Nanobody design against a bacterial FkbM-domain methyltransferase

A loop histidine, followed by a valine and a glycine, marks this site on the methyltransferase FkbM domain-containing protein from Bacteria candidate phyla. Lysine-bearing helices and other loops surround it. The structures and binding effects described here were computed and would need to be confirmed by experiment.

Target sequence: MKIFLDIGAHVGQTTKIALEEKYGFDKVYCFEPVEECSNVLKKIEDTRVIVCEYGLWSENCTKQIFNPGSKGASVFADKFRDTPESREIKLVSAGDWFAQNLKPEDQVYLKINCEGAECAILDNLINSGEYKKVNVLMVDFDVRKIPSQKHLMAEMKTRLNKLDIPKIFYIDEYHLGKGTHSYFTHYWLDNS

Starting nanobody: QVQLQESGGGLVQAGGSLRLSCAASAATLTVVEMGWYRQAPGKERAAAAAADIVGSTEAADSVKGRFTISRDNAKNTVYLQMNSLKPEDTAVYYCAALVLGRRFATYWGQGTQVTVSS

Modelled complex:
Amino acid sequence: MKIFLDIGAHVGQTTKIALEEKYGFDKVYCFEPVEECSNVLKKIEDTRVIVCEYGLWSENCTKQIFNPGSKGASVFADKFRDTPESREIKLVSAGDWFAQNLKPEDQVYLKINCEGAECAILDNLINSGEYKKVNVLMVDFDVRKIPSQKHLMAEMKTRLNKLDIPKIFYIDEYHLGKGTHSYFTHYWLDNS
Amino acid sequence: QVQLQESGGGLVQAGGSLRLSCAASAATLTVVEMGWYRQAPGKERAAAAAADIVGSTEAADSVKGRFTISRDNAKNTVYLQMNSLKPEDTAVYYCAALVLGRRFATYWGQGTQVTVSS
Repeated sequence: MKIFLDIGAHVGQTTKIALEEKYGFDKVYCFEPVEECSNVLKKIEDTRVIVCEYGLWSENCTKQIFNPGSKGASVFADKFRDTPESREIKLVSAGDWFAQNLKPEDQVYLKINCEGAECAILDNLINSGEYKKVNVLMVDFDVRKIPSQKHLMAEMKTRLNKLDIPKIFYIDEYHLGKGTHSYFTHYWLDNS
Repeated sequence: QVQLQESGGGLVQAGGSLRLSCAASAATLTVVEMGWYRQAPGKERAAAAAADIVGSTEAADSVKGRFTISRDNAKNTVYLQMNSLKPEDTAVYYCAALVLGRRFATYWGQGTQVTVSS
């Protein structure tokens, strides 16, 4: 099957684009641990959409998410200058989820835009070998904005570039301060 | 059907301010995101700012710090406060609303002219 994984789906801005007929996805999985956002996603009546009310991580756990409900919500408190409100969210091992839900013959498009979790997810997929299922990777390294995590971006890009992933888009390199995230989703799907 | 009512455009001197508003008539439909795009003479339409139903906002780098978007969910209305206006902000500003009914659909306003004189 042709499958789109929307990690950090928020209120469905990327999901909307993945559902366009020309892209031909058979399933679209929306990962969104924040209830206000996932409740919007659950209103989508398209039968290809599967809403996962949890995030992905390097293991099964719970964590505090800061500034819940925003696009900038993060499990890293040092992303924010003040002490924003937080909420407990559920996280699931990315490797375990891939093993249980994806087949090797699937054509998998993986979008990661989850405000700091990207390195933990990718490390887990690499170490488990489940990254081999990914045909197109689209990742925004928001760790560059998080003081405790910013050192991880260059290391992870180096690791990814050594792998046999057929196509990788580093969204942070294309975004150069232009437009909304939805605009870039068309760009990368049209060029994949 | 969704209709968008835009207001607030006009002529202003450089360094001045304008406030745009856009109200969406969406009945029982969920208005997932609202915002403004702008089209300057001879250029393509570009995103300026957006606010979604859960209170998250974005703004283009060219207007960040000068334009502030806010949203009143009860009225399905979005406001764009435009401060420190420059001649390069001269454009037609189009309200856009992303609406979830049976399917996602984007609705556009007719546009409002903003002209910033030097």

Numbering runs sequentially along each chain, without an antibody scheme. All edits were in the nanobody, and each design was built on and compared with the parent sequence, the best so far.

Design 1 combined S56L in CDR2 with A105K in CDR3. S56 had rested against target S70 and K71 and hydrogen-bonded to the K71 backbone, while A105 had no steady contact. The design was predicted to bind worse. Its placement was uncertain, so contacts could not explain why.

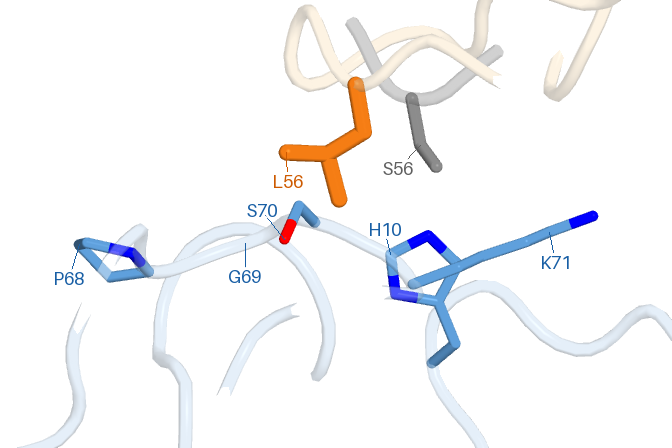
S56L near target S70 and K71, with the old side chain gray, the new one orange and target residues blue. Dashes in these pictures mark polar contacts in a single prediction; the discussion ignores those that don't recur across predictions.

Design 2 made E33Y in CDR1 and L100M and R102M in CDR3. E33 had hydrogen-bonded to target Q13 and formed a salt bridge with K71, L100 lay against K43 and I44, and R102 grazed E45. It ranked far lower, with no reliable binding position. Losing the glutamate's polar contacts may have contributed.

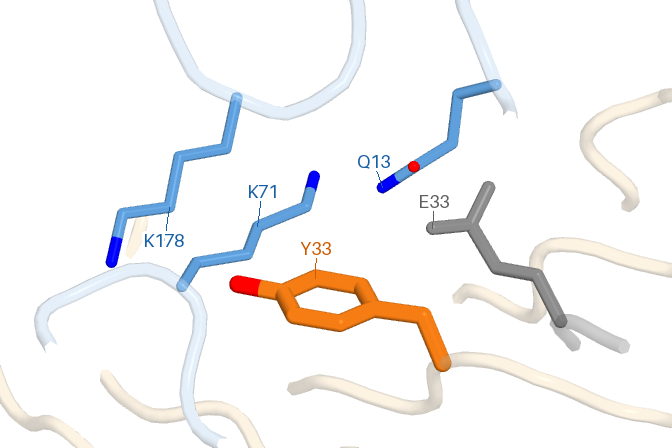
E33Y with target Q13, K71 and K178.

Design 3 brought together V32I in CDR1, S56L and R102G. V32 had touched target V11, S56 met S70 and K71, and R102 hardly reached E45. The predicted effect was strongly positive, and this became the parent sequence.

I32 stayed on target V11, L56 lay against H10 and K71, and G102 formed a backbone-to-backbone hydrogen bond with E45. Binder D52 gained a hydrogen bond to target Q13, I53 reached V11 and F104 reached G12, while binder E33 and E58 lost their salt bridges to K71. Glycine may have let CDR3 approach more closely, though no edit was isolated. S56L had now appeared in both a loss and a gain.

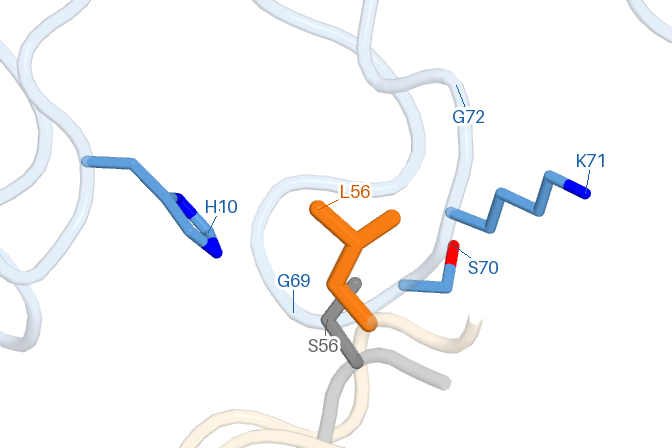
S56L with target H10, S70 and K71.

Design 4 tried D52N and G55M in CDR2 with L98I in CDR3. D52 had hydrogen-bonded to target H10 and Q13 and touched V11, G55 skimmed G69, and L98 leaned on K16. By the model, it was much less likely to bind, and its position was unresolved. Removing the aspartate's charge or crowding the target loop could have been responsible.

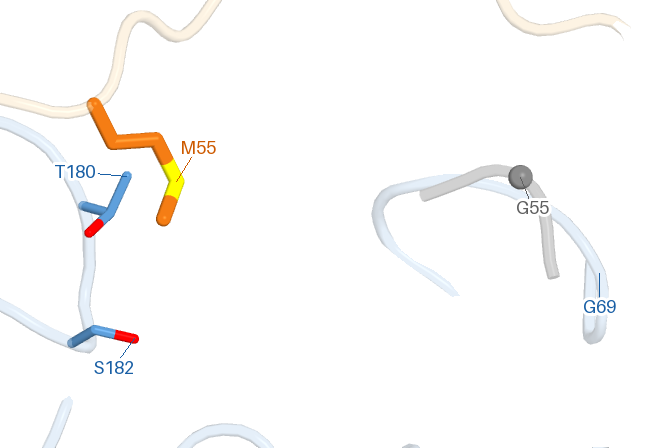
G55M near target G69, overlaid on the parent's pose.

Design 5 replaced two glycines through G55Y and G102S. The first had sat at the edge of target G69, and the second bonded to the E45 backbone. The result was far inferior by the score and could not be placed with confidence. Either position may have needed glycine's small size or backbone freedom.

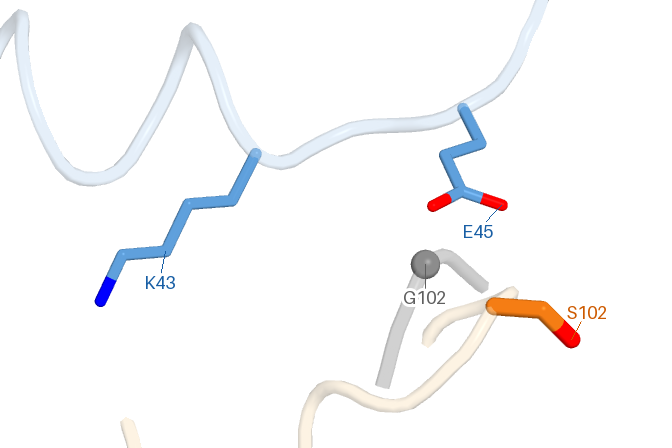
G102S near target K43 and E45, overlaid on the parent's pose.

Design 6 paired V54N in CDR2 with F104W in CDR3. V54 had contacted target V11 and C37, and F104 sat among G12, K16, L19 and I44. Predicted binding was much worse, and no dependable arrangement emerged. Asparagine brought polarity to a nonpolar patch, and tryptophan may have been too large.

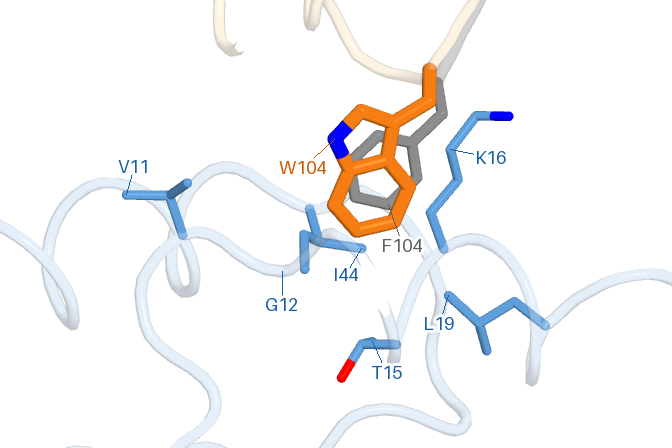
F104W among target G12, K16, L19 and I44.

Design 7 made G102A and F104Q, altering the residue bonded to target E45 and the ring beside L19 and I44. It ranked far below the parent sequence and lacked a settled position. Glutamine was probably a poor substitute for a hydrophobic ring, though alanine's added methyl could also have mattered.

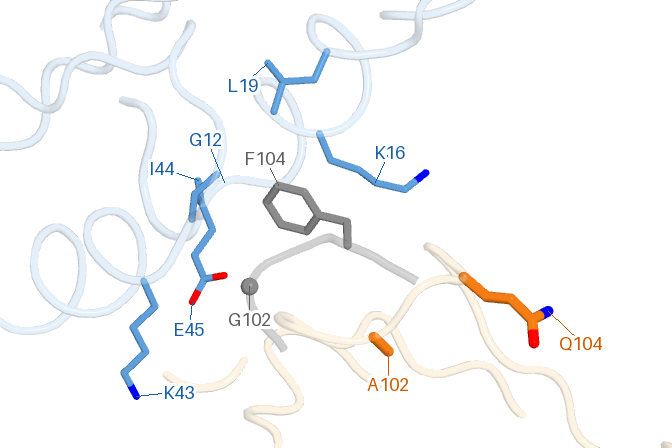
F104Q and G102A near target L19, I44 and E45, overlaid on the parent's pose.

Design 8 combined T30I in CDR1 with R103G and A105R in CDR3. T30 had hydrogen-bonded to target K43, R103 brushed E45, and A105 had no regular partner. The predicted effect was negative. I30 still touched K43 but, lacking a hydroxyl, lost the hydrogen bond, and neither G103 nor R105 held a contact. Binder I53 also left target V11 and F104 left G12, suggesting a looser fit.

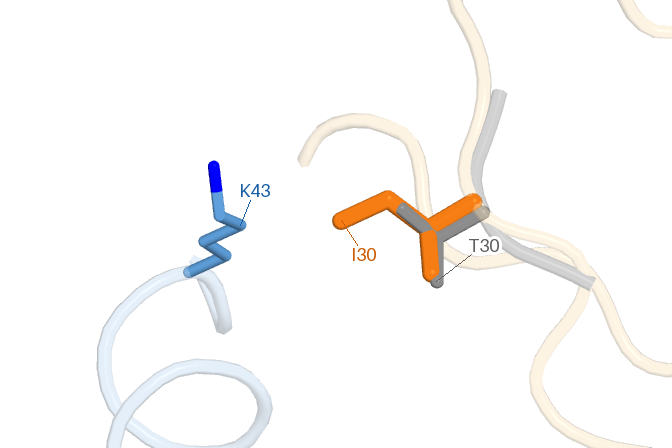
T30I beside target K43.

Design 9 introduced G102K and F104I where glycine had bonded to target E45 and phenylalanine lay between K16, L19 and I44. It was predicted to bind far worse, with its placement left uncertain. Neither a positive charge near E45 nor a smaller hydrophobic residue at 104 appeared to make up for what was removed.

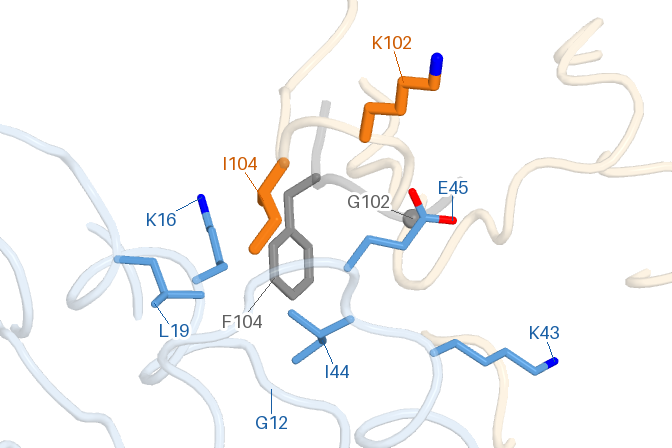
F104I and G102K near target K16, I44 and E45.

Design 10 carried V54N, R103Q and F104A. V54 had met target V11 and C37, R103 only just reached E45, and F104 touched G12, K16, L19 and I44. The model judged binding much less likely and found no convincing position. Two hydrophobic contacts were stripped back at once, a plausible cause.

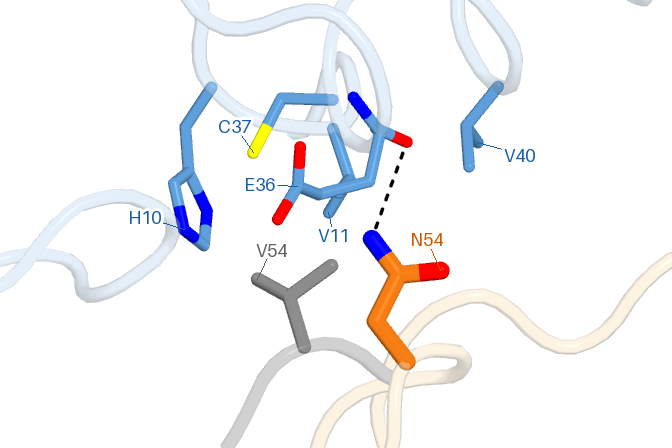
V54N near target V11 and C37.

Design 11 changed CDR2 through D52G, L56I and E58R. D52 had bonded to target H10 and Q13, L56 rested on H10 and K71, and E58 grazed T180 and H181. By the score it was greatly inferior, with no trustworthy placement. Removing two acids and adding arginine may have suited this lysine-rich surface poorly.

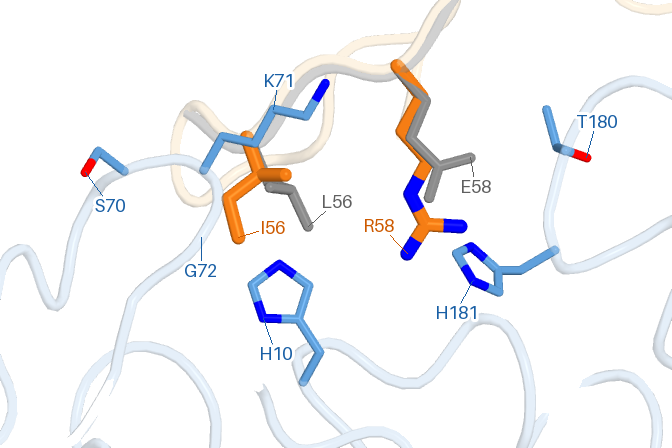
L56I and E58R near target H10, K71 and H181, overlaid on the parent's pose.

Design 12 enlarged two CDR2 residues with A50L and V54F. A50 had made no lasting contact, and V54 touched target V11 and C37. It was predicted to bind better, and both edits passed into the parent sequence.

L50 reached target T180, and F54 spread across V11, E36, C37 and G69. Binder L100 added target V40, while D52 lost Q13 and V11, and I53 lost V11. Broader hydrophobic coverage probably outweighed those losses, although the two edits were not separated.

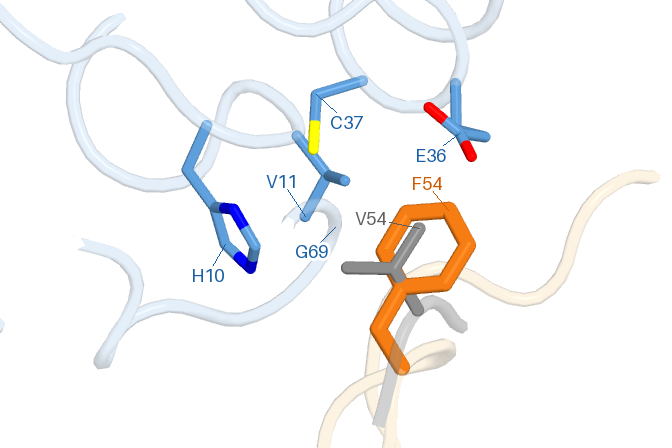
V54F with target V11, E36, C37 and G69.

Design 13 used G102E and F104R, replacing the glycine bonded to target E45 and the ring next to K16, L19 and I44. The predicted effect was strongly negative. No reliable complex emerged, but each new charge would have sat near a like one, glutamate by E45 and arginine by K16.

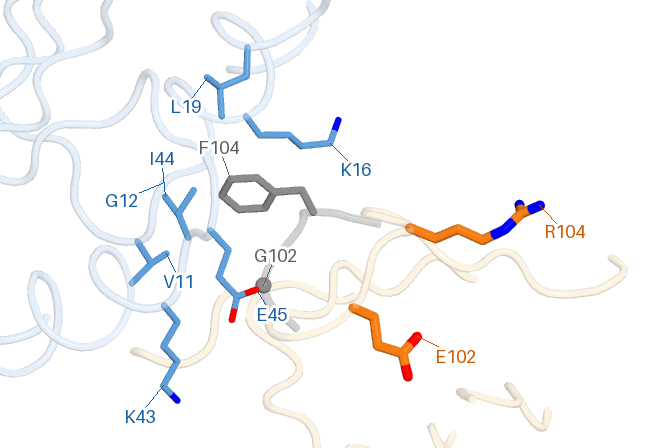
F104R and G102E near target K16 and E45, overlaid on the parent's pose.

Design 14 combined F54V, L100N and G102P. F54 had covered target V11, E36, C37 and G69, L100 lay on V40, K43 and I44, and G102 bonded to E45. It ranked much lower and had no clear position. The edits reduced hydrophobic surface, and proline constrains the backbone and lacks an amide hydrogen, any of which could have hurt.

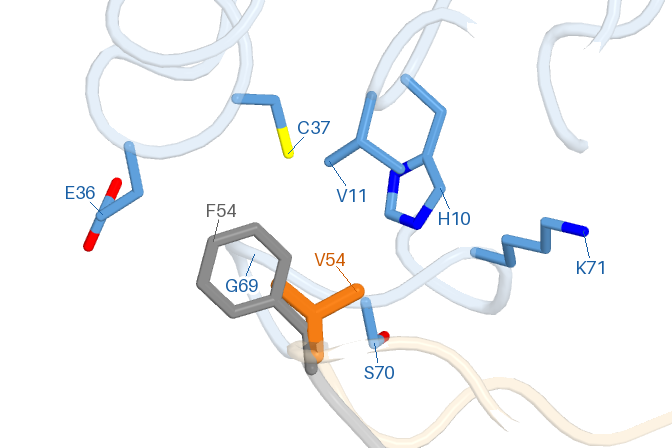
F54V near target V11, E36 and C37, overlaid on the parent's pose.

Design 15 restored two starting residues with F54V and G102R, replacing the ring over target V11, E36, C37 and G69 and the glycine bonded to E45. Binding was predicted to be far worse. V54 touched H10, V11 and C37 but missed E36 and G69, and R102 merely brushed E45. Binder D52 regained target V11 and Q13, and L56 regained H10, but L100 lost V40 and F104 lost G12. Since I32, L50 and L56 remained, F54, G102 or both evidently mattered.

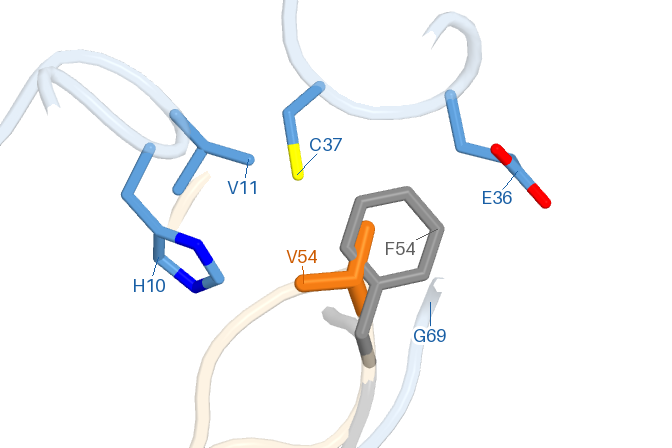
F54V with target H10, V11, E36, C37 and G69.

Design 16 edited CDR3 with L100G, G102R and A105R. L100 had contacted target V40, K43 and I44, G102 held the E45 backbone, and A105 had no consistent partner. It was far less likely to bind, by the model, and its placement was unclear. Deleting the leucine side chain presumably uncovered a hydrophobic patch.

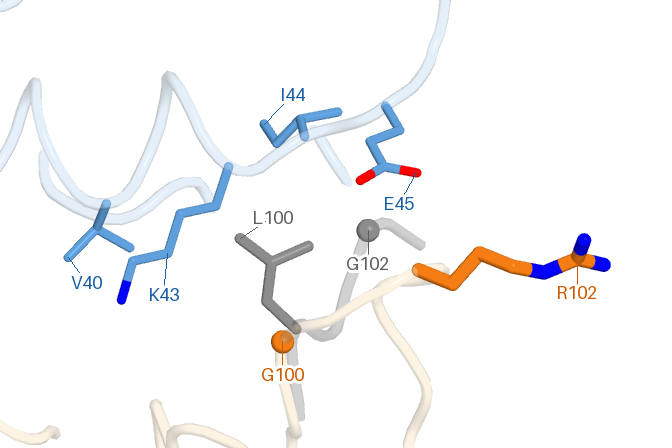
G102R and L100G near target V40, I44 and E45, overlaid on the parent's pose.

Design 17 made E58D, G102L and T106R. E58 had lain against target T180 and H181 and bonded to the H181 backbone, G102 bonded to E45, and T106 skimmed K16. This variant ranked far lower, without a dependable position. Aspartate may have been too short, or leucine too bulky.

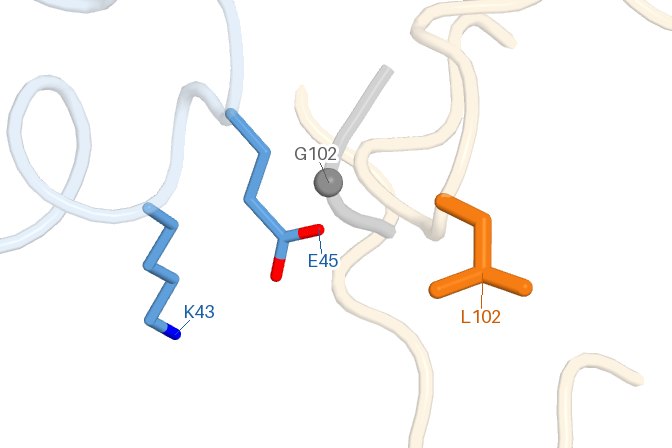
G102L near target K43 and E45, overlaid on the parent's pose.

Design 18 paired E33Y with F104I. E33 had hydrogen-bonded to target Q13, and F104 contacted G12, K16, L19 and I44. It proved much inferior by the score and could not be placed reliably. Both edits had appeared in earlier losses, so the cause remained ambiguous.

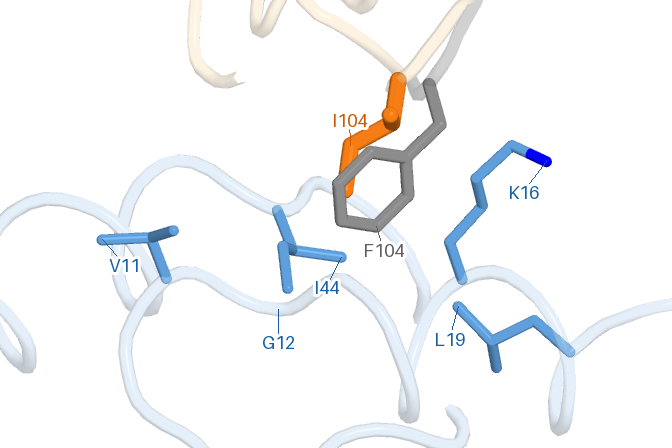
F104I near target K16, L19 and I44, overlaid on the parent's pose.

Design 12 was the best overall, carrying V32I, A50L, V54F, S56L and R102G. It ranked far above the start, with moderate confidence in its predicted interface.

Final nanobody: QVQLQESGGGLVQAGGSLRLSCAASAATLTVIEMGWYRQAPGKERAAAALADIFGLTEAADSVKGRFTISRDNAKNTVYLQMNSLKPEDTAVYYCAALVLGGRFATYWGQGTQVTVSS

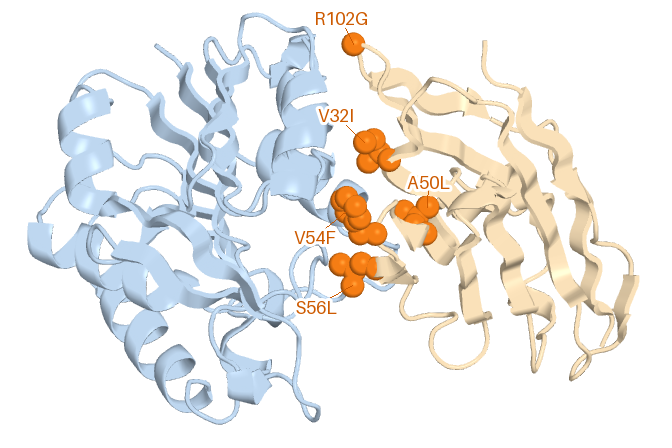
The final complex, with the target pale blue, the binder pale orange and changed side chains as orange spheres.

The predictions favored hydrophobic coverage of this target. Binder F54 covered target V11 and C37, F104 sat among G12, K16, L19 and I44, and L100 lay along V40, K43 and I44. Aliphatic binder residues at 32, 50, 56 and 98 met target V11, T180, K71 and K16, respectively. Around these, the favored design kept hydrogen bonds from binder T30 to target K43, E33 to Q13, D52 to H10 and E58 to the H181 backbone, with glycine at 102 bonding to the E45 backbone.

The predictions disfavored designs that replaced G102 or F104, put a polar residue at 54 or 100, enlarged G55 or removed the acids at 33 and 52. Because edits always came in groups, these were patterns across designs, and no single substitution was tested alone.